# Mutating a minibinder against bacterial enoyl-(acyl carrier protein) reductase

The starting design was an 85-residue minibinder that laid one strand and one helix against bacterial enoyl-(acyl carrier protein) reductase, an enzyme of fatty acid synthesis.

Target sequence: MTEISYIETACKHAVEGITKSAALEAASSGVRVNAVAPGPTDTGMLDRFTGSAERKAGLAAQVPLGRVGRPDEVARAIVFVASDAASFISGQIISVDGAKSAG

Starting design: QHFRRRSRGWHIIFLLEDDHGGEARIIIVSFYSERPEDNEEMAEEVVRDFLRQARENGLSLRRIRAIDIFNDDGRLFFRFLDLLQ

This is the structural model for those sequences.
């Protein structure tokens, strides 16, 4: 386990705690609080670097669905969670990561 | 180099107001990168794509903020960033 991996885990737990605490505090006001946690995603950064196809393949190998996600897949989840279709969803961390974090 | 290579979770909190009077819908988009300078650019790309899709789906947005979480010698710090639409 590298230093980077340990610190990233701690930051993720901090976000989860903030999300849940804020959701509890805001509930009496009818305000919902959730988080969306993307996995590896094919962004403009991957397109700008030499060797981007190899990096994308390496990231995809880490994802159980066998590919990196697309930015529109992350954005669509954010729109859903923000919408009235998610009116009873609060305090949740929604991973959009092709099952990467399930393991 | 001035900027240290530190592991940071980069997070976007969306403080959103919908058409029905709810003001704070907080959506946190977390991203982890070896290169902290890339985190802001990636967050901007996610925000721009979200704004495009939100507009296409009729979602009204009032306010967007981000949390930049970073580590300095084992201490976690939070920096709130106002993102322009």
């Amino acid at each position: 386990m590298t230093e980077i991996s340990y610190i990233e885990t701690a930051c993720k737990h901090a976000v989860e705690g903030i999300t849940k605490s804020a959701a509890l505090e805001a509930a009496s006001s009818g305000v919902r609080v959730n988080a969306v946690a993307p996995g590896p995603t094919d962004t403009g950064m991957l397109d700008r670097f030499t060797g981007s196809a190899e990096r994308k393949a390496g990231l995809a190998a880490q994802v159980p669905l066998g590919r990196v996600g697309r930015p529109d897949e992350v954005a669509r989840a954010i729109v859903f969670v923000a919408s009235d279709a998610a009116s009873f969803i609060s305090g949740q961390i929604i991973s959009v990561d092709g099952a990467k974090s399930a393991g | 180099q001035h900027f240290r290579r530190r592991s940071r979770g980069w997070h976007i909190i969306f403080l959103l107001e919908d058409d029905h009077g709810g003001e704070a819908r907080i959506i946190i988009v977390s991203f982890y990168s070896e290169r902290p300078e890339d985190n802001e650019e990636m967050a901007e790309e996610v925000v721009r794509d979200f704004l495009r899709q939100a507009r296409e789906n009729g979602l009204s947005l009032r306010r967007i903020r981000a949390i930049d979480i970073f580590n300095d010698d084992g201490r976690l710090f939070f920096r709130f960033l106002d993102l322009l639409q």

The binder's second strand paired with a target strand, using I26, I28 and S30 to form backbone hydrogen bonds with target R32, N34 and V36. Binder F14, I27, V29 and F50 gathered around target I78, while the binder's first helix ran past target M45, P71 and D72. Binder R25 formed a salt bridge with target D84 but also lay near the positively charged target R32.

Every binding outcome here came from a computed assessment of a predicted structure, and nothing was measured. Each variant was made from, and compared with, the best design so far, called the working design.

## 1. Positions 14, 24, 27 and 28

With F to Y at position 14, A to G at 24, I to V at 27 and I to T at 28, the binder was predicted to bind about as before. Y14 and V27 lost contact with target I78, G24 left target V31, and T28 kept backbone pairing only with target N34. New packing of binder V27, W10 and I12 against target V81, C11 and V15, respectively, may have compensated. The mutations were not kept.

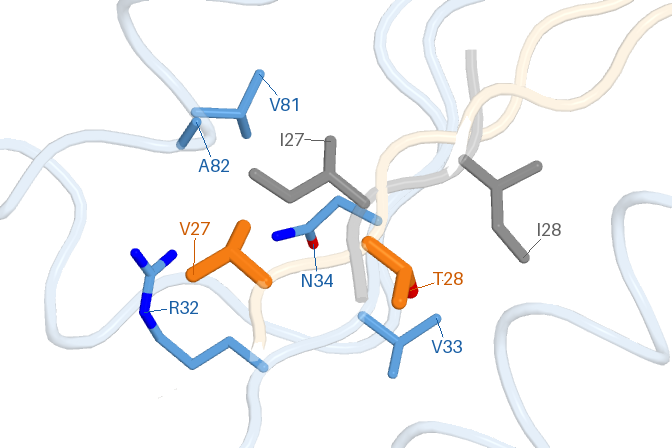
Mutations I to T at 28 and I to V at 27 near target N34, V81 and A82, with the old binder laid onto the new pose (old side chains gray, new orange, target residues blue). These views use one predicted model apiece and draw its polar contacts as dashes; the text follows the consensus of the predictions, so the two can differ.

## 2. Positions 14, 45, 50 and 54

The variant with F to I at position 14, E to N at 45, F to L at 50 and A to P at 54 had lower predicted affinity and was discarded. It could not be placed reliably on the target. Both phenylalanines had covered target I78, and proline may have disrupted the binder's helix, but these effects could not be separated.

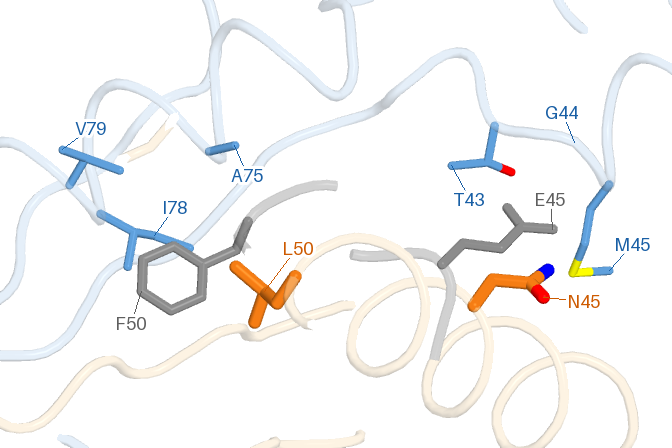
Mutations F to L at 50 and E to N at 45, overlaid on the earlier pose near target G44, I78 and V79.

## 3. Positions 7, 26 and 27

Modelled affinity decreased following S to R at position 7, I to L at 26 and I to M at 27, so the starting design remained. No dependable pose emerged. The isoleucines had contacted target V33, I78 and A82, and because beta-branched residues favor strands, replacing both may have loosened the pairing edge.

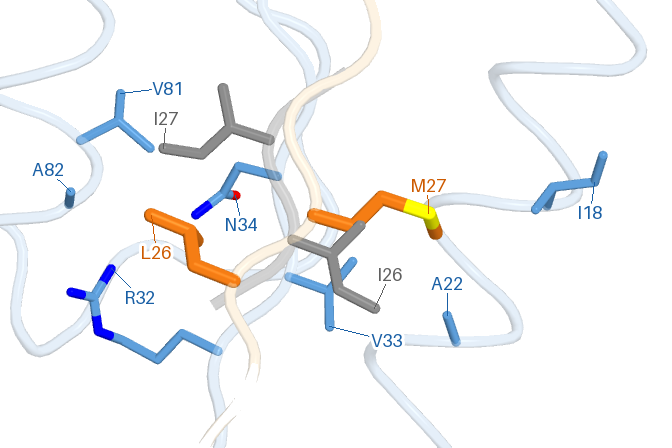
Mutations I to M at 27 and I to L at 26 near target V33, V81 and A82.

## 4. Positions 7 and 69

Combining S to F at position 7 with I to F at 69 was a predicted setback and was not retained. Neither original residue had steadily touched the target, and the variant's placement was uncertain, so contacts did not explain the result.

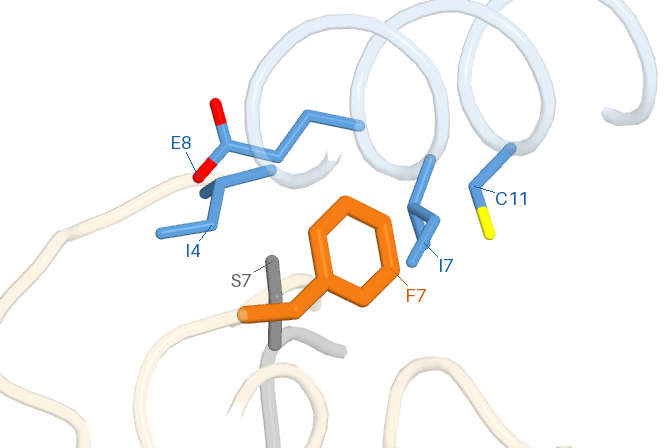
Mutation S to F at 7 near target I4, I7, E8 and C11.

## 5. Positions 25 and 38

Once R to E at position 25 and D to E at 38 were introduced, the binder was predicted to bind far more tightly. Position 25 gave up its salt bridge with target D84 but formed one with target R32, turning a likely repulsion into an attraction. Position 38 exchanged packing against target M45 for a salt bridge with target R55. Better charge matching probably explained the gain, although neither mutation was tested alone. This variant became the working design.

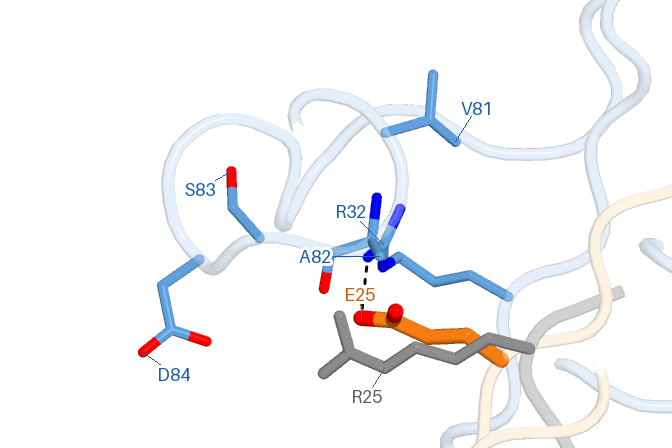
Mutation R to E at 25 near target R32, A82 and D84.

## 6. Positions 24, 25 and 29

The variant with A to L at position 24, E to Y at 25 and V to W at 29 had far lower computed affinity and was dropped. Its binding mode was unresolved. Tyrosine removed the charge that had paired with target R32, and tryptophan may have been too bulky for the space beside target P38 and I78.

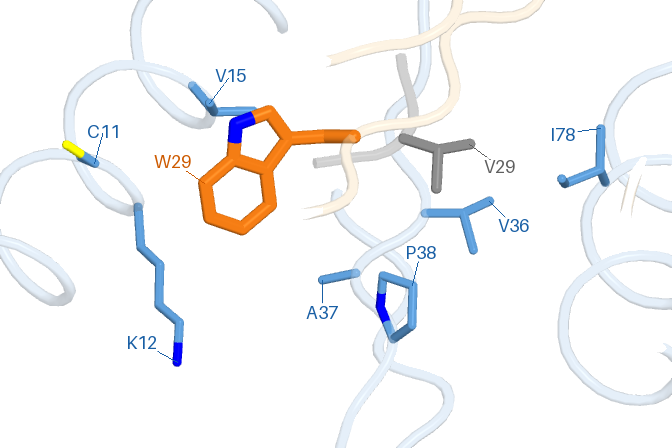
Mutation V to W at 29, overlaid on the earlier pose near target V36, P38 and I78.

## 7. Positions 31, 38 and 53

Predicted affinity fell sharply following F to W at position 31, E to N at 38 and Q to A at 53, and the working design stood. No trustworthy complex was obtained. Asparagine could not preserve the salt bridge with target R55, alanine offered less surface to target A75 and R76, and tryptophan may have crowded target P38.

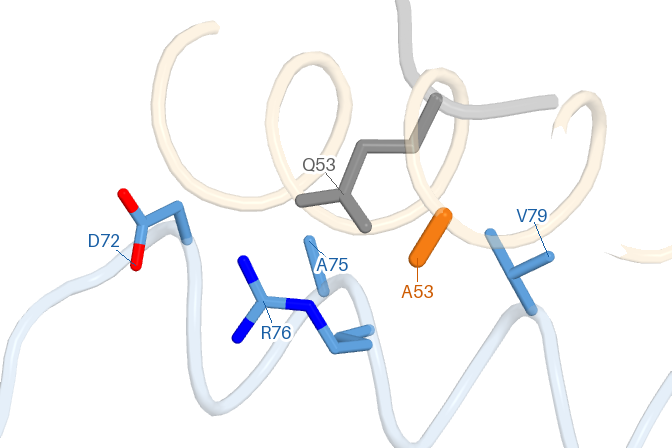
Mutation Q to A at 53, overlaid on the earlier pose near target D72, A75 and R76.

## 8. Positions 16, 30 and 59

Together, L to G at position 16, S to A at 30 and L to Y at 59 were a large predicted setback and were set aside. The variant lacked a reliable pose. Binder S30 and L59 had only grazed the target, whereas L16 had rested on target A82. Glycine may have both removed that packing and destabilized the binder's first strand.

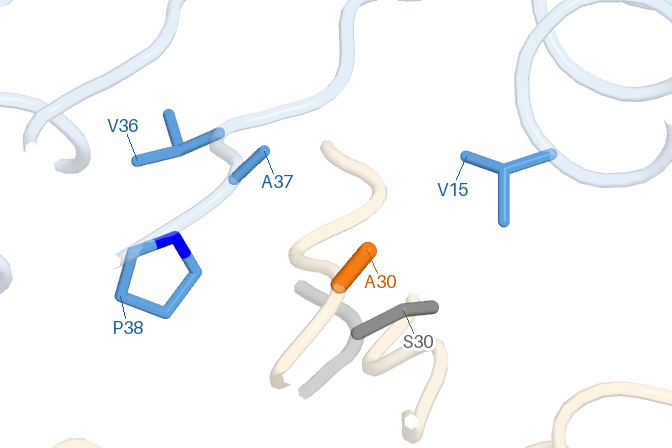
Mutation S to A at 30 near target V15, V36, A37 and P38.

## 9. Positions 32, 45 and 53

With Y to F at position 32, E to A at 45 and Q to L at 53, the binder was expected to bind more tightly. F32 contacted target E8 and K12 as well as C11. A45 stayed against target P71 but lost contact with target T43 and G44. L53 replaced a hydrogen bond to the backbone of target D72 with packing, and still covered target A75 and R76. Nonpolar surface apparently suited these sites collectively, and all three mutations were carried forward.

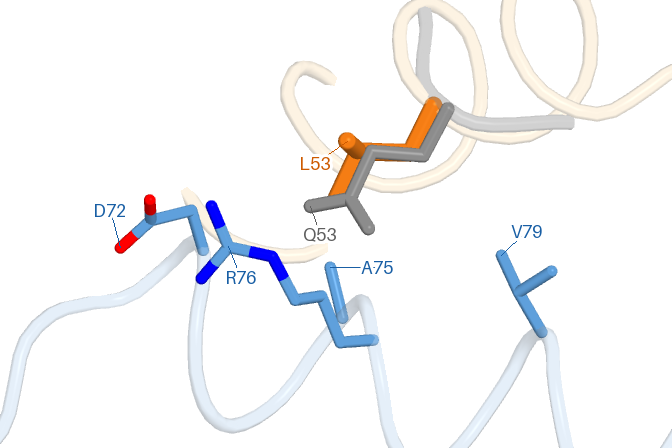
Mutation Q to L at 53 near target D72, A75 and R76.

## 10. Positions 31, 41 and 59

The variant with F to H at position 31, E to I at 41 and L to F at 59 had much lower modelled affinity and was rejected. H31 only brushed target P38, where phenylalanine had packed, and I41 retained contact with target T43 and M45 but lost the salt bridge to target R48. Binder A24 also lost backbone pairing with target R32. These losses apparently outweighed new contacts, including F59 against target V79.

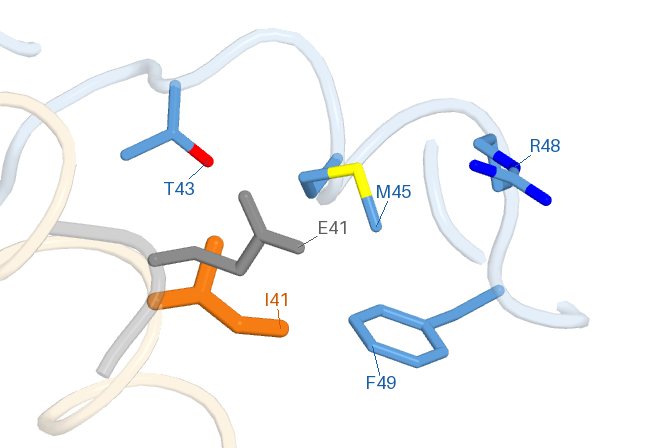
Mutation E to I at 41 near target T43, M45 and R48.

## 11. Positions 23, 25 and 46

Computed affinity decreased greatly following E to Q at position 23, E to H at 25 and V to A at 46, and none was kept. The pose was uncertain. Histidine lacked the negative charge to complement target R32, and alanine probably left a gap where valine had met target P71 and V74.

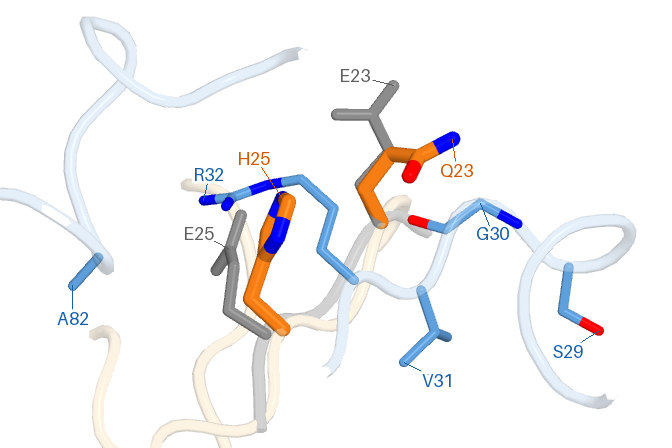
Mutations E to H at 25 and E to Q at 23, overlaid on the earlier pose near target G30, V31 and R32.

## 12. Positions 26, 37 and 72

Introducing I to R at position 26, E to K at 37 and D to Y at 72 was a predicted setback, leaving the working design unchanged. R26 preserved backbone pairing but lost packing against target V31, and K37 scarcely reached target M45. The new contact between binder Y72 and target C11 seemingly did not make up the difference.

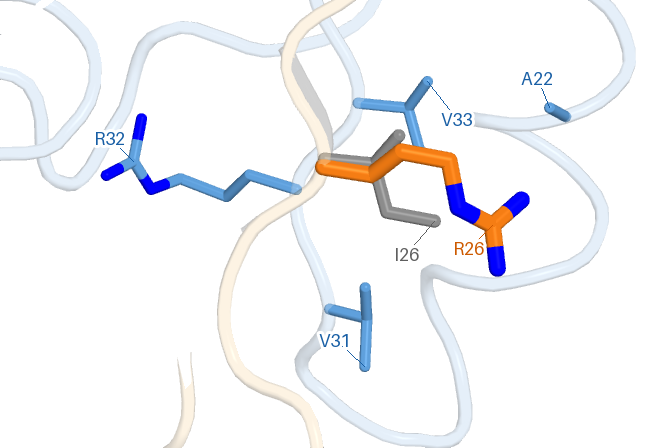
Mutation I to R at 26 near target A22, V31, R32 and V33.

## 13. Positions 25, 38, 41 and 49

With E to D at positions 25 and 38, E to R at 41 and D to A at 49, the binder was predicted to bind more loosely. Both shortened acids kept their salt bridges. However, R41 placed a positive charge beside target R48, formerly a salt-bridge partner, and A49 lost a hydrogen bond to the backbone of target D72 while relieving a like-charge contact with it. Either loss could have contributed, and the variant was discarded.

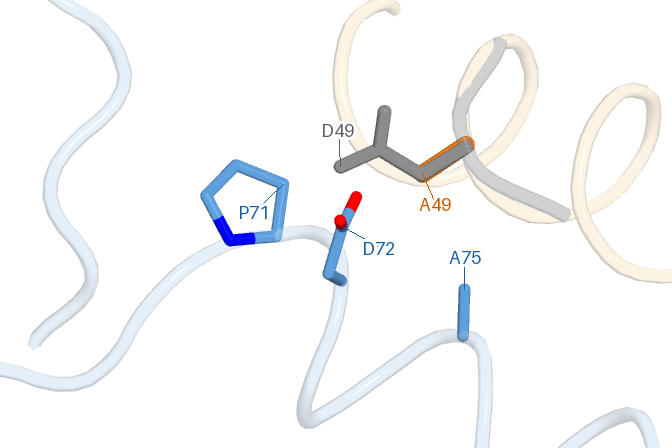
Mutation D to A at 49 near target P71, D72 and A75.

## 14. Positions 23, 28 and 29

The variant with E to L at position 23, I to M at 28 and V to I at 29 had higher predicted affinity. L23 settled against target V31, M28 shifted its packing from target A35 to V15 with backbone pairing intact, and I29 added target V36 to its contacts. Binder E25 also gained a hydrogen bond to target N34. Fuller nonpolar packing along the strand plausibly helped, and this became the working design.

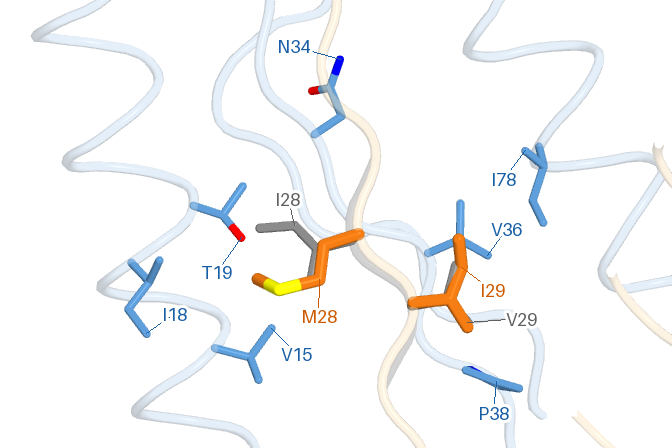
Mutations I to M at 28 and V to I at 29 near target V15, V36, P38 and I78.

## 15. Positions 6, 27 and 28

Modelled affinity dropped steeply following R to P at position 6, I to V at 27 and M to I at 28, so the variant was not adopted. Binder V27 and E25 lost contact with target V81, E25 lost its hydrogen bond to target N34, and I28 returned to target A35. Position 6 remained off the interface. Thinner packing around target V81 may have mattered, although valine at 27 had been tolerated in variant 1, where it did reach that residue.

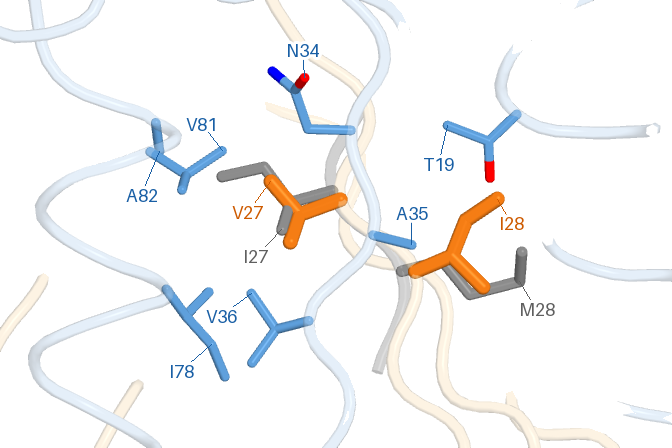
Mutations M to I at 28 and I to V at 27 near target A35, I78, V81 and A82.

## 16. Positions 8, 28, 34 and 66

Combining R to A at position 8, M to I at 28, E to D at 34 and A to S at 66 was a predicted improvement, and all four were kept. Position 34 left target I4 for a salt bridge with target R55, which also gained a hydrogen bond with binder S33. I28 again met target A35, while positions 8 and 66 made no lasting contact. The network around target R55 was a plausible cause, and the result suggested that isoleucine at 28 alone had not caused the preceding loss.

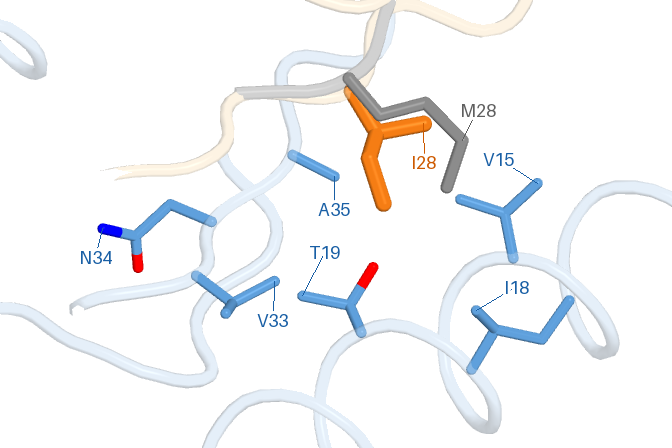
Mutation M to I at 28 near target V15, N34 and A35.

## The resulting design and what the target favored

Variant 16 was the best design overall, with far stronger predicted binding than the starting design.

Final sequence: QHFRRRSAGWHIIFLLEDDHGGLAEIIIISFFSDRPEENEEMAEAVVRDFLRLARENGLSLRRIRSIDIFNDDGRLFFRFLDLLQ

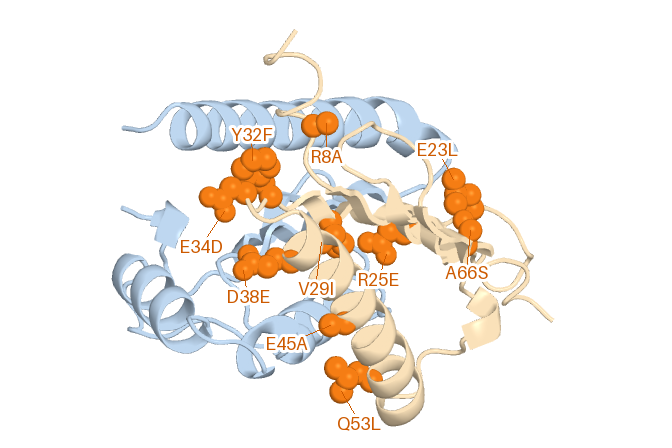
The final complex, with the target pale blue, the binder pale orange and side chains that differ from the start shown as orange spheres.

Because mutations were always grouped, preferences at single positions remained inferences. The predictions favored a binder strand paired through positions 24, 26 and 28 with the backbone of target R32, N34 and V36. Medium-sized aliphatic side chains suited positions 26 to 29, all finally isoleucine, although methionine also served at 28. Around this strand, the favored binder placed F14 and F50 on target I78, F31 on target P38, L16 on target A82, L23 on target V31, V46 on target V74 and L53 on target A75.

The predictions also favored acidic binder residues facing target arginines, at 25 for R32 and at 34 and 38 for R55. Glutamate was preferred at 41, although its bridge to target R48 was absent from the final model. Variants generally fared worse when they removed or reversed these charges, shrank hydrophobic anchors, put tryptophan or arginine into the pairing strand, or introduced proline.